Engineer: The target is a bacterial DUF5318 domain-containing protein: MQRKPSDQPRAPRPTFGRSKRSQLNVIDYTLAKRALLRDAQAGLQSVNELCDAHPELMRAAKYVGEPTRSDCPVCKKDKLVLLAYVYGDRLKQENGRVWSIDTGMRMAAADPDTCCYVVEVCRSCQWNHLREAFTGRQTATG

The starting binder is a nanobody, numbered sequentially along its chain: QVQLVESGGGLVQVGGSLRLSCVVSGSTFSGQRIGWYRQAPGKRREMVADIWTEDFMRYAGSVKGRFTISRDNAKKTSYLQMNNVKPEDTGVYYCRLIESRVYWGQGTQVTVSS

In silico complex, binder last:
């Protein structure tokens, strides 16, 4: 069993645009991904150097990766899965560990200082890339 | 013509500290993942840490809690702070930048002595 944070998360919601936290703090890395892949496809760099997911990430992808319908853009042999790296001052020894998407979302909902980085991973070739980032910070409101 | 230059290597005693720097030229050095790798004699090059944003850092299990990667985008520099070093940390440390292609530095030697 994967370790779990002690706090109960907010009700699960698939869209982060519905809360002030997720709306105001989402960063999308799609353009950077496309640029990198364009150069790899043109033979400007070794594809193997991009397939560098480290062992902890590969283990998490195998056991708790969130399925997607997207093919790996490098090997085309497998569907990408998603995982969340979760950061926060109150996480101590758990800071910067990788979790399932559901657990990461619950941890972010429980603490406004929590930051999540969603990574896509190919379980077959070890491609990995940052897909989006968001924080649990609440907006300042009057 | 992207160039990466590592510095800060040298001799350090077990339990001591050392700070490595990687200065990048020929790149905007914004949004690109930069990492540190090391190679000990007779071993394969291994990832030590990488940093995607100032707040998204990943570490090899063997260095987590002892090493800290950071970046200063204004100076186009990545740092690797090495604390509580062990003999196993001895090796050549390379920085690696992923931009339009993958770039490597020439490496800097770190030697941990008792």
């Amino acid at each position: 069993m994967q370790r779990k944070p002690s706090d109960q998360p907010r009700a699960p919601r698939p869209t982060f645009g519905r809360s002030k936290r997720s709306q105001l703090n989402v960063i999308d890395y799609t353009l950077a991904k496309r640029a990198l892949l364009r150069d790899a496809q043109a033979g400007l760099q070794s594809v193997n150097e991009l397939c560098d997911a480290h062992p902890e990430l590969m283990r998490a992808a195998k056991y708790v990766g969130e399925p997607t319908r997207s093919d790996c853009p490098v090997c085309k042999k497998d569907k990408l899965v998603l995982l969340a790296y979760v950061y926060g001052d109150r996480l101590k020894q758990e800071n910067g560990r990788v979790w399932s998407i559901d657990t990461g979302m619950r941890m972010a909902a429980a603490d406004p200082d929590t930051c999540c980085y969603v990574v896509e991973v190919c379980r077959s070739c070890q491609w990995n890339h940052l897909r989006e980032a968001f924080t649990g910070r609440q907006t300042a409101t009057g | 013509q992207v160039q990466l230059v590592e510095s800060g290597g040298g001799l350090v005693q077990v339990g001591g500290s050392l700070r490595l720097s990687c200065v990048v030229s020929g790149s905007t050095f914004s949004g690109q993942r930069i990492g540190w790798y090391r190679q000990a004699p007779g071993k394969r090059r291994e990832m030590v840490a990488d940093i995607w944003t100032e707040d998204f850092m990943r570490y090899a299990g063997s260095v987590k809690g002892r090493f800290t990667i950071s970046r200063d985008n204004a100076k186009k520099t990545s740092y690797l702070q090495m604390n509580n070093v062990k003999p196993e940390d001895t090796g050549v440390y390379y920085c690696r930048l992923i931009e339009s292609r993958v770039y490597w530095g020439q490496g800097t030697q770190v030697t941990v002595s008792s």

Where does it sit?

Analyst: Its CDR2 residues W52 and F56 cover a largely hydrophobic patch on the target's strands, including Y85, Y87, Y117, V119 and L130. Nearby, binder R33 and R96 form salt bridges with target D52, while CDR3 meets target L36, Q45 and E49. All structures and binding outcomes here are computed, not measured.

Engineer: Taking that design as the template, what happens to predicted binding with D55K+R96H+R101Y?

Analyst: It likely drops sharply, and no reliable pose emerges. In the template, binder D55 grazes target Y87 and Y117, and R101 rests against target Q45. R96 also hydrogen-bonds to the target's E49 backbone. Histidine is shorter and mostly neutral, so it may not sustain that bond or the salt bridge.

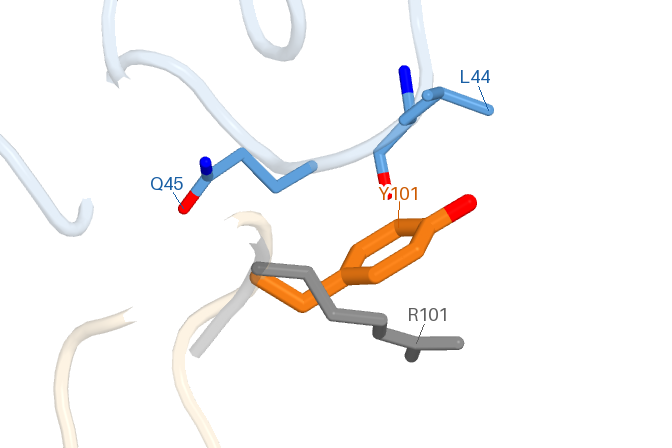
R101Y overlaid on the template's pose near target L44 and Q45, with the old side chain gray, the new one orange and target residues blue. Throughout, dashed lines are the polar contacts of just the one model drawn; only those that persist from model to model count as bonds in the text.

Engineer: Does W52T+R96E+S100G weaken the modelled interaction?

Analyst: Yes, it is predicted to weaken greatly, with no dependable placement. Threonine removes the broad ring lying against target H129 and L130, and glutamate puts negative charge where arginine paired with target D52. Binder S100 only brushes the target, so the other two are likelier causes.

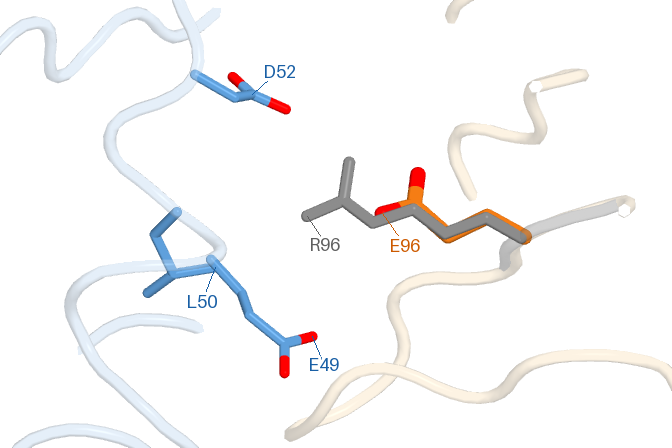
R96E overlaid on the template's pose near target E49, L50 and D52.

Engineer: Explain what W52H+D55I+R101Y does.

Analyst: It severely impairs predicted binding, and the pose is uncertain even with binder R96 intact. Histidine offers target L130 less hydrophobic surface than tryptophan, though the lost charges at binder positions 55 and 101 could also matter.

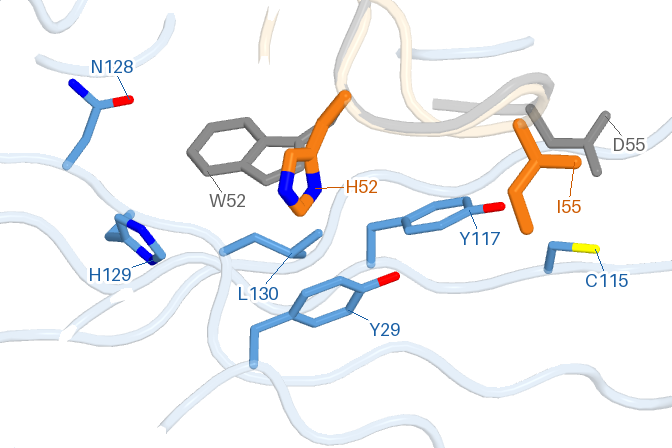
D55I and W52H overlaid on the template's pose near target Y117, H129 and L130.

Engineer: Does computed binding rise after D55Y+R96S+V102N?

Analyst: No, it is expected to fall steeply, with no settled pose. Serine cannot replace the salt bridge to target D52. Tyrosine adds bulk beside target Y117, and asparagine replaces a valine nestled against target Q45 and E49. Their effects cannot be separated.

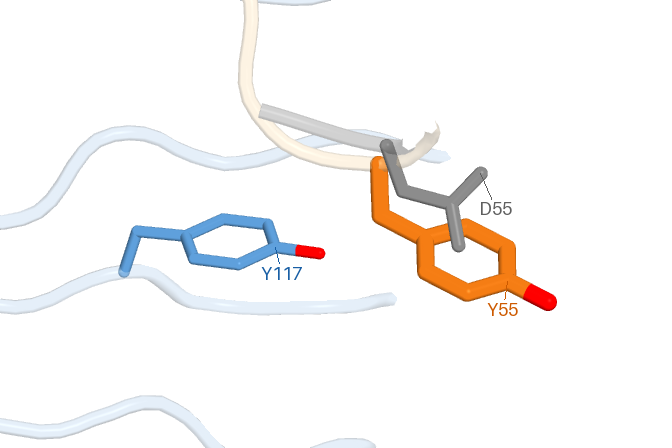
D55Y overlaid on the template's pose beside target Y117.

Engineer: Would Q32K+E54V be expected to raise or lower binding?

Analyst: It is predicted to raise it, so this becomes the template. Neither position, in CDR1 and CDR2 respectively, touches the target steadily before or after. Binder I98 gains packing against target L50, while V102 loses its backbone hydrogen bond to target Q45. That hardly explains the gain, but a more positive binder may suit this site's acidic residues.

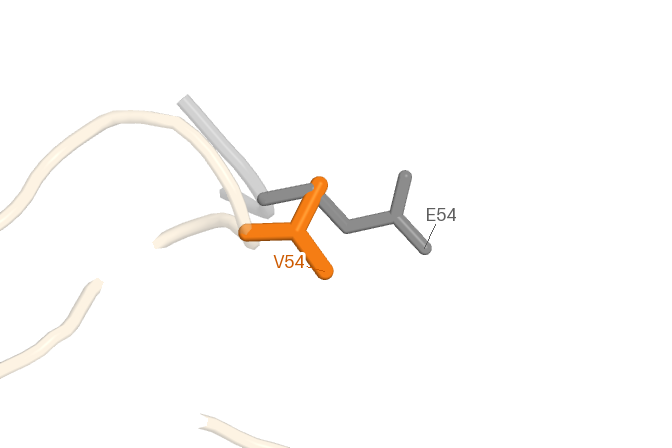
E54V, with no target residue close enough to draw.

Engineer: How would W52F+M57I fare against the new template?

Analyst: Likely far worse, with no trustworthy pose. Phenylalanine stays aromatic but offers target H129 and L130 a smaller ring. Binder M57 hydrogen-bonds to target Y87 through its backbone, which isoleucine could also do, although its branching might alter the local shape.

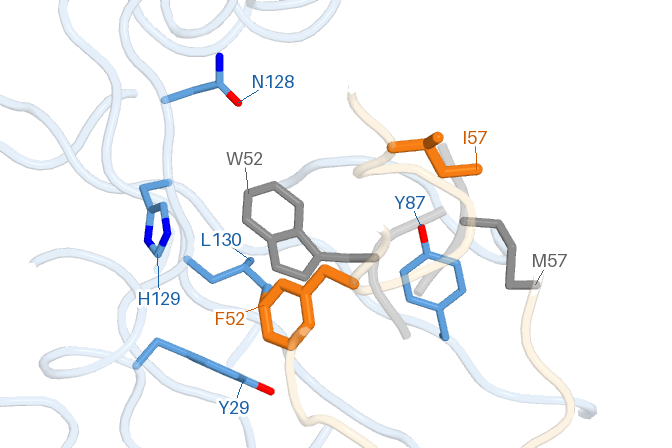
W52F and M57I near target Y87, H129 and L130.

Engineer: What happens with W52F+M57I+E99D?

Analyst: Predicted binding goes far down, again without a clear pose. Binder E99, in CDR3, only skims target L36, and shortening it while keeping its charge does not rescue the other two changes.

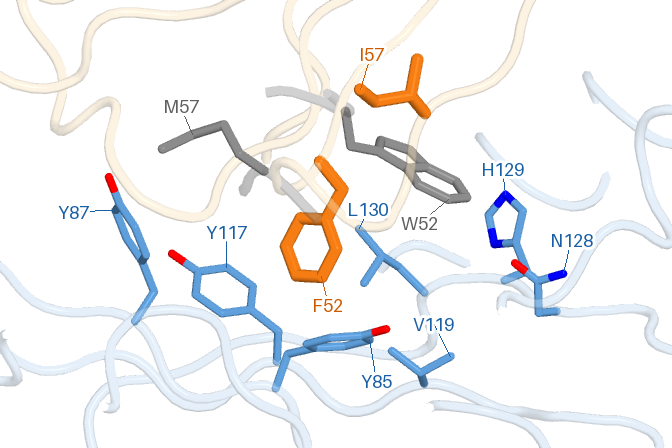
W52F and M57I near target Y85, Y87, V119 and L130.

Engineer: Is W52Y+R58M+V102A expected to weaken the interaction?

Analyst: Yes, the predicted interaction is weaker, though the binder still docks. Its Y52 keeps target L130 and hydrogen-bonds to N128, but loses H129. Binder M58 gives up arginine's hydrogen bond to target N128 and lies against L57 and Y85. Binder A102 still touches target E49, adding a backbone hydrogen bond. Elsewhere, binder V54 meets target Y117 and S100 meets target D39. These gains perhaps fail to offset the smaller ring.

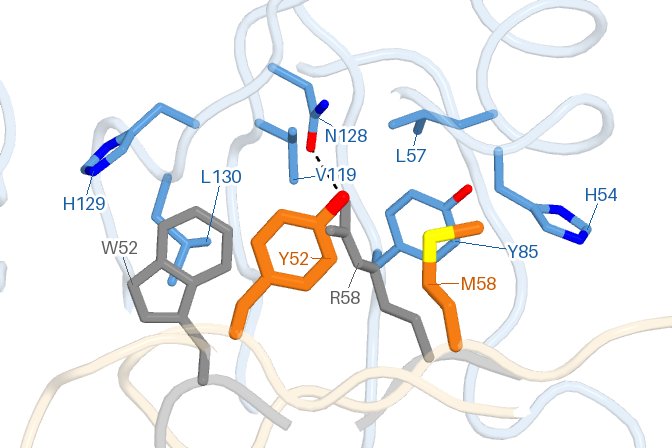
R58M and W52Y near target L57, Y85, N128 and L130.

Engineer: What does W52I+F56W+I98L do?

Analyst: It badly impairs modelled binding, leaving no credible pose. All three remain hydrophobic, so shape may matter. Isoleucine lacks tryptophan's flat face, tryptophan may crowd the space F56 fills among the target's tyrosines, and leucine branches differently against target L36 and L50.

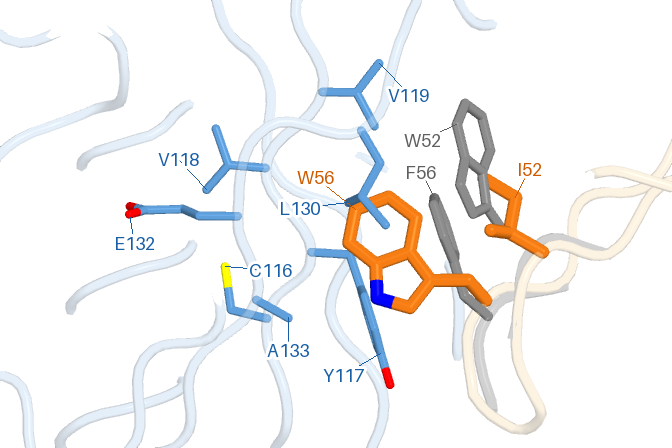
F56W and W52I overlaid on the template's pose near target Y117, V119 and L130.

Engineer: Does predicted binding rise after R33Q+T53N+Y59I?

Analyst: No, it falls heavily in the model, and the binder docks differently. Neutral Q33 touches target A32 instead of forming a salt bridge with D52. Binder N53 grazes target Y117 much as threonine does, while I59 loses tyrosine's faint contact with target H54 and E56. Losing arginine's long polar reach may contribute.

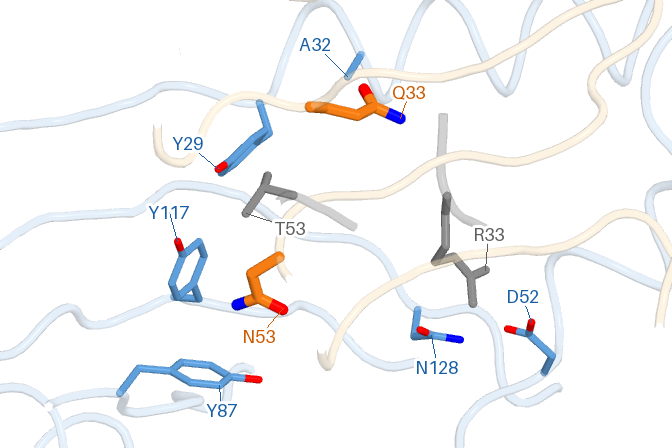
T53N and R33Q near target A32, D52 and Y117.

Engineer: Would R96D+R101S+V102L be expected to raise or lower binding?

Analyst: It is predicted to lower it greatly, with no firm placement. Aspartate would face the like-charged target D52, and leucine adds bulk beside target E49. Binder R101 has no steady contact in this template, but its replacement removes further positive charge.

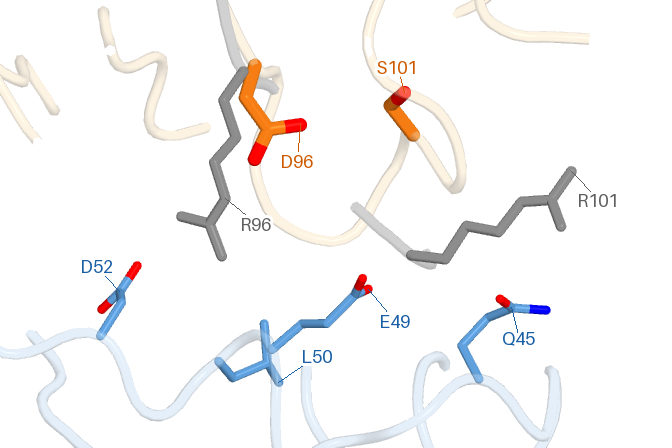
R96D and R101S overlaid on the template's pose near target Q45, E49 and D52.

Engineer: How would D55T+Y59E+I98G fare?

Analyst: Likely much worse, with the pose unresolved. Binder positions 55 and 59 touch only lightly, although glutamate at 59 could repel target E56. Glycine removes the side chain covering target L36 and L50 and may loosen CDR3.

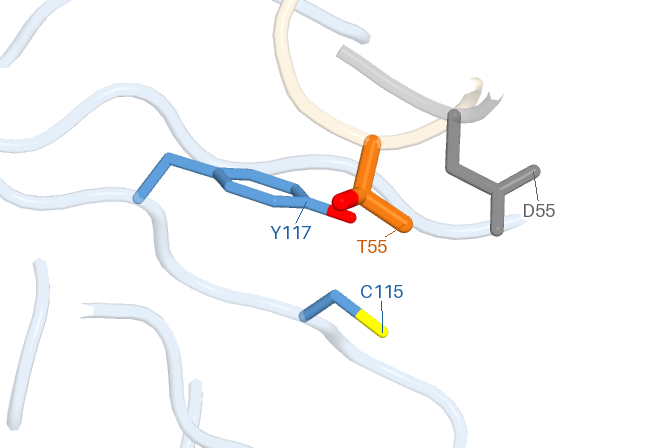
D55T overlaid on the template's pose near target C115 and Y117.

Engineer: What happens with S30A+M57I?

Analyst: Computed binding drops sharply, and no convincing pose appears. Binder S30, in CDR1, has no steady contact, and M57 bonds to target Y87 through its backbone. The contacts do not explain this result.

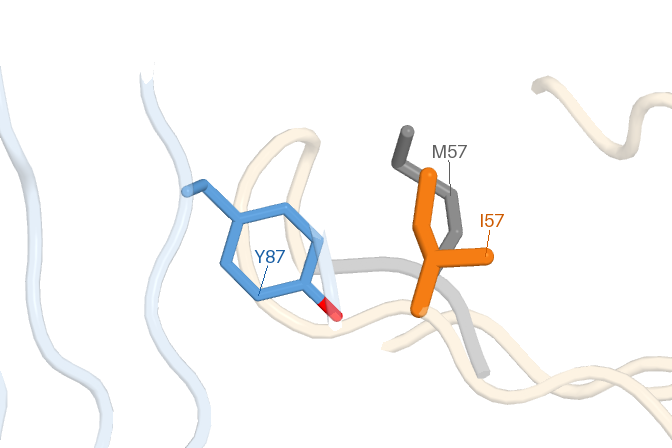
M57I overlaid on the template's pose beside target Y87.

Engineer: Does R96A+S100N weaken the modelled interaction?

Analyst: Yes, greatly, according to the prediction, and the pose shifts. Alanine loses arginine's links to target E49 and D52. Binder position 100 leaves target D39 and A40, and its asparagine hydrogen-bonds to target H129 and the L130 backbone. CDR3 thus meets a surface that CDR2 covers in the template, perhaps because its arginine anchor is gone.

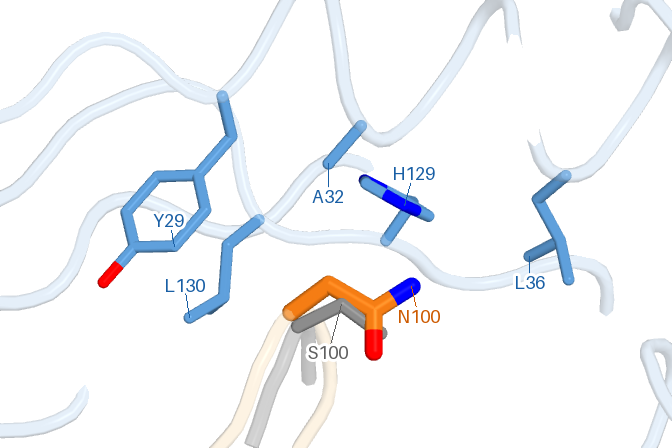
S100N near target H129 and L130, with the template laid onto the new pose.

Engineer: Explain what M57I+R58M+E99D does.

Analyst: It enhances predicted binding and becomes the template. Binder I57 keeps the backbone bond to target Y87, M58 stays against target Y85 without bonding to N128, and D99 still skims target L36. Binder R33 switches from target D52 to N128, and W52 gains target L57 and V119. Binder R96 loses its bond to target E49, and I98 loses target L50. Fuller packing around the tryptophan may outweigh those losses. Each change also appears in a poorer variant, so context evidently matters and none earns the credit alone.

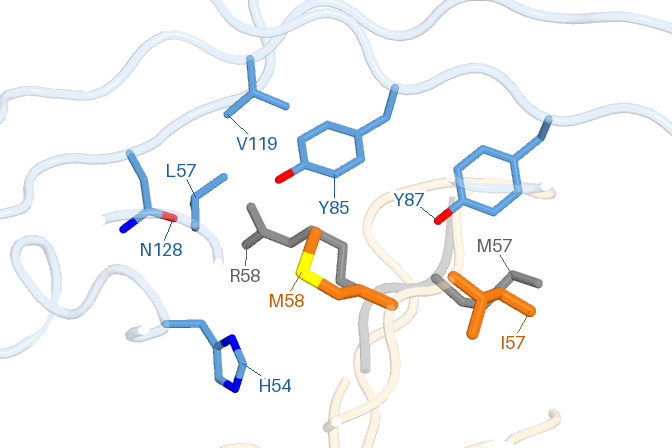
R58M and M57I near target L57, Y85, Y87 and N128.

Engineer: Which design is best overall?

Analyst: The one carrying Q32K+E54V+M57I+R58M+E99D, with a confident pose and far better predicted binding than the start: QVQLVESGGGLVQVGGSLRLSCVVSGSTFSGKRIGWYRQAPGKRREMVADIWTVDFIMYAGSVKGRFTISRDNAKKTSYLQMNNVKPEDTGVYYCRLIDSRVYWGQGTQVTVSS

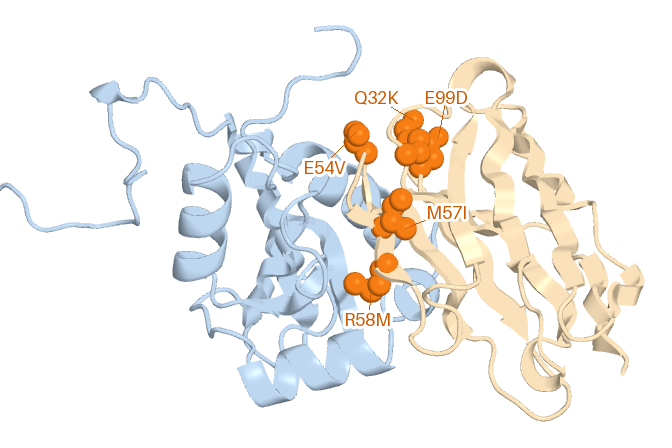
The final complex, with the target pale blue, the binder pale orange and the changed side chains as orange spheres.

Engineer: What does this target want from a binder?

Analyst: The predictions favor an aromatic CDR2 core, with W52 against target L57, V119, H129 and L130, and F56 among target Y85, Y87 and Y117. Beside it, they favor a backbone bond from binder position 57 to target Y87, with isoleucine there accompanied by M58 and D99.

Around that core, they favor complementary polar partners. In the final model, binder R96 pairs with target D52, R101 with target D39, and D55 with target R137, while R33 hydrogen-bonds to target N128. Binder I98 and V102 supply hydrophobic packing against target L36 and the Q45 and E49 region, respectively.

They disfavor shrinking binder W52, replacing R96 or D55, and putting acidic side chains opposite the target's acids. Those changes always come with others, so these are recurring patterns rather than isolated effects.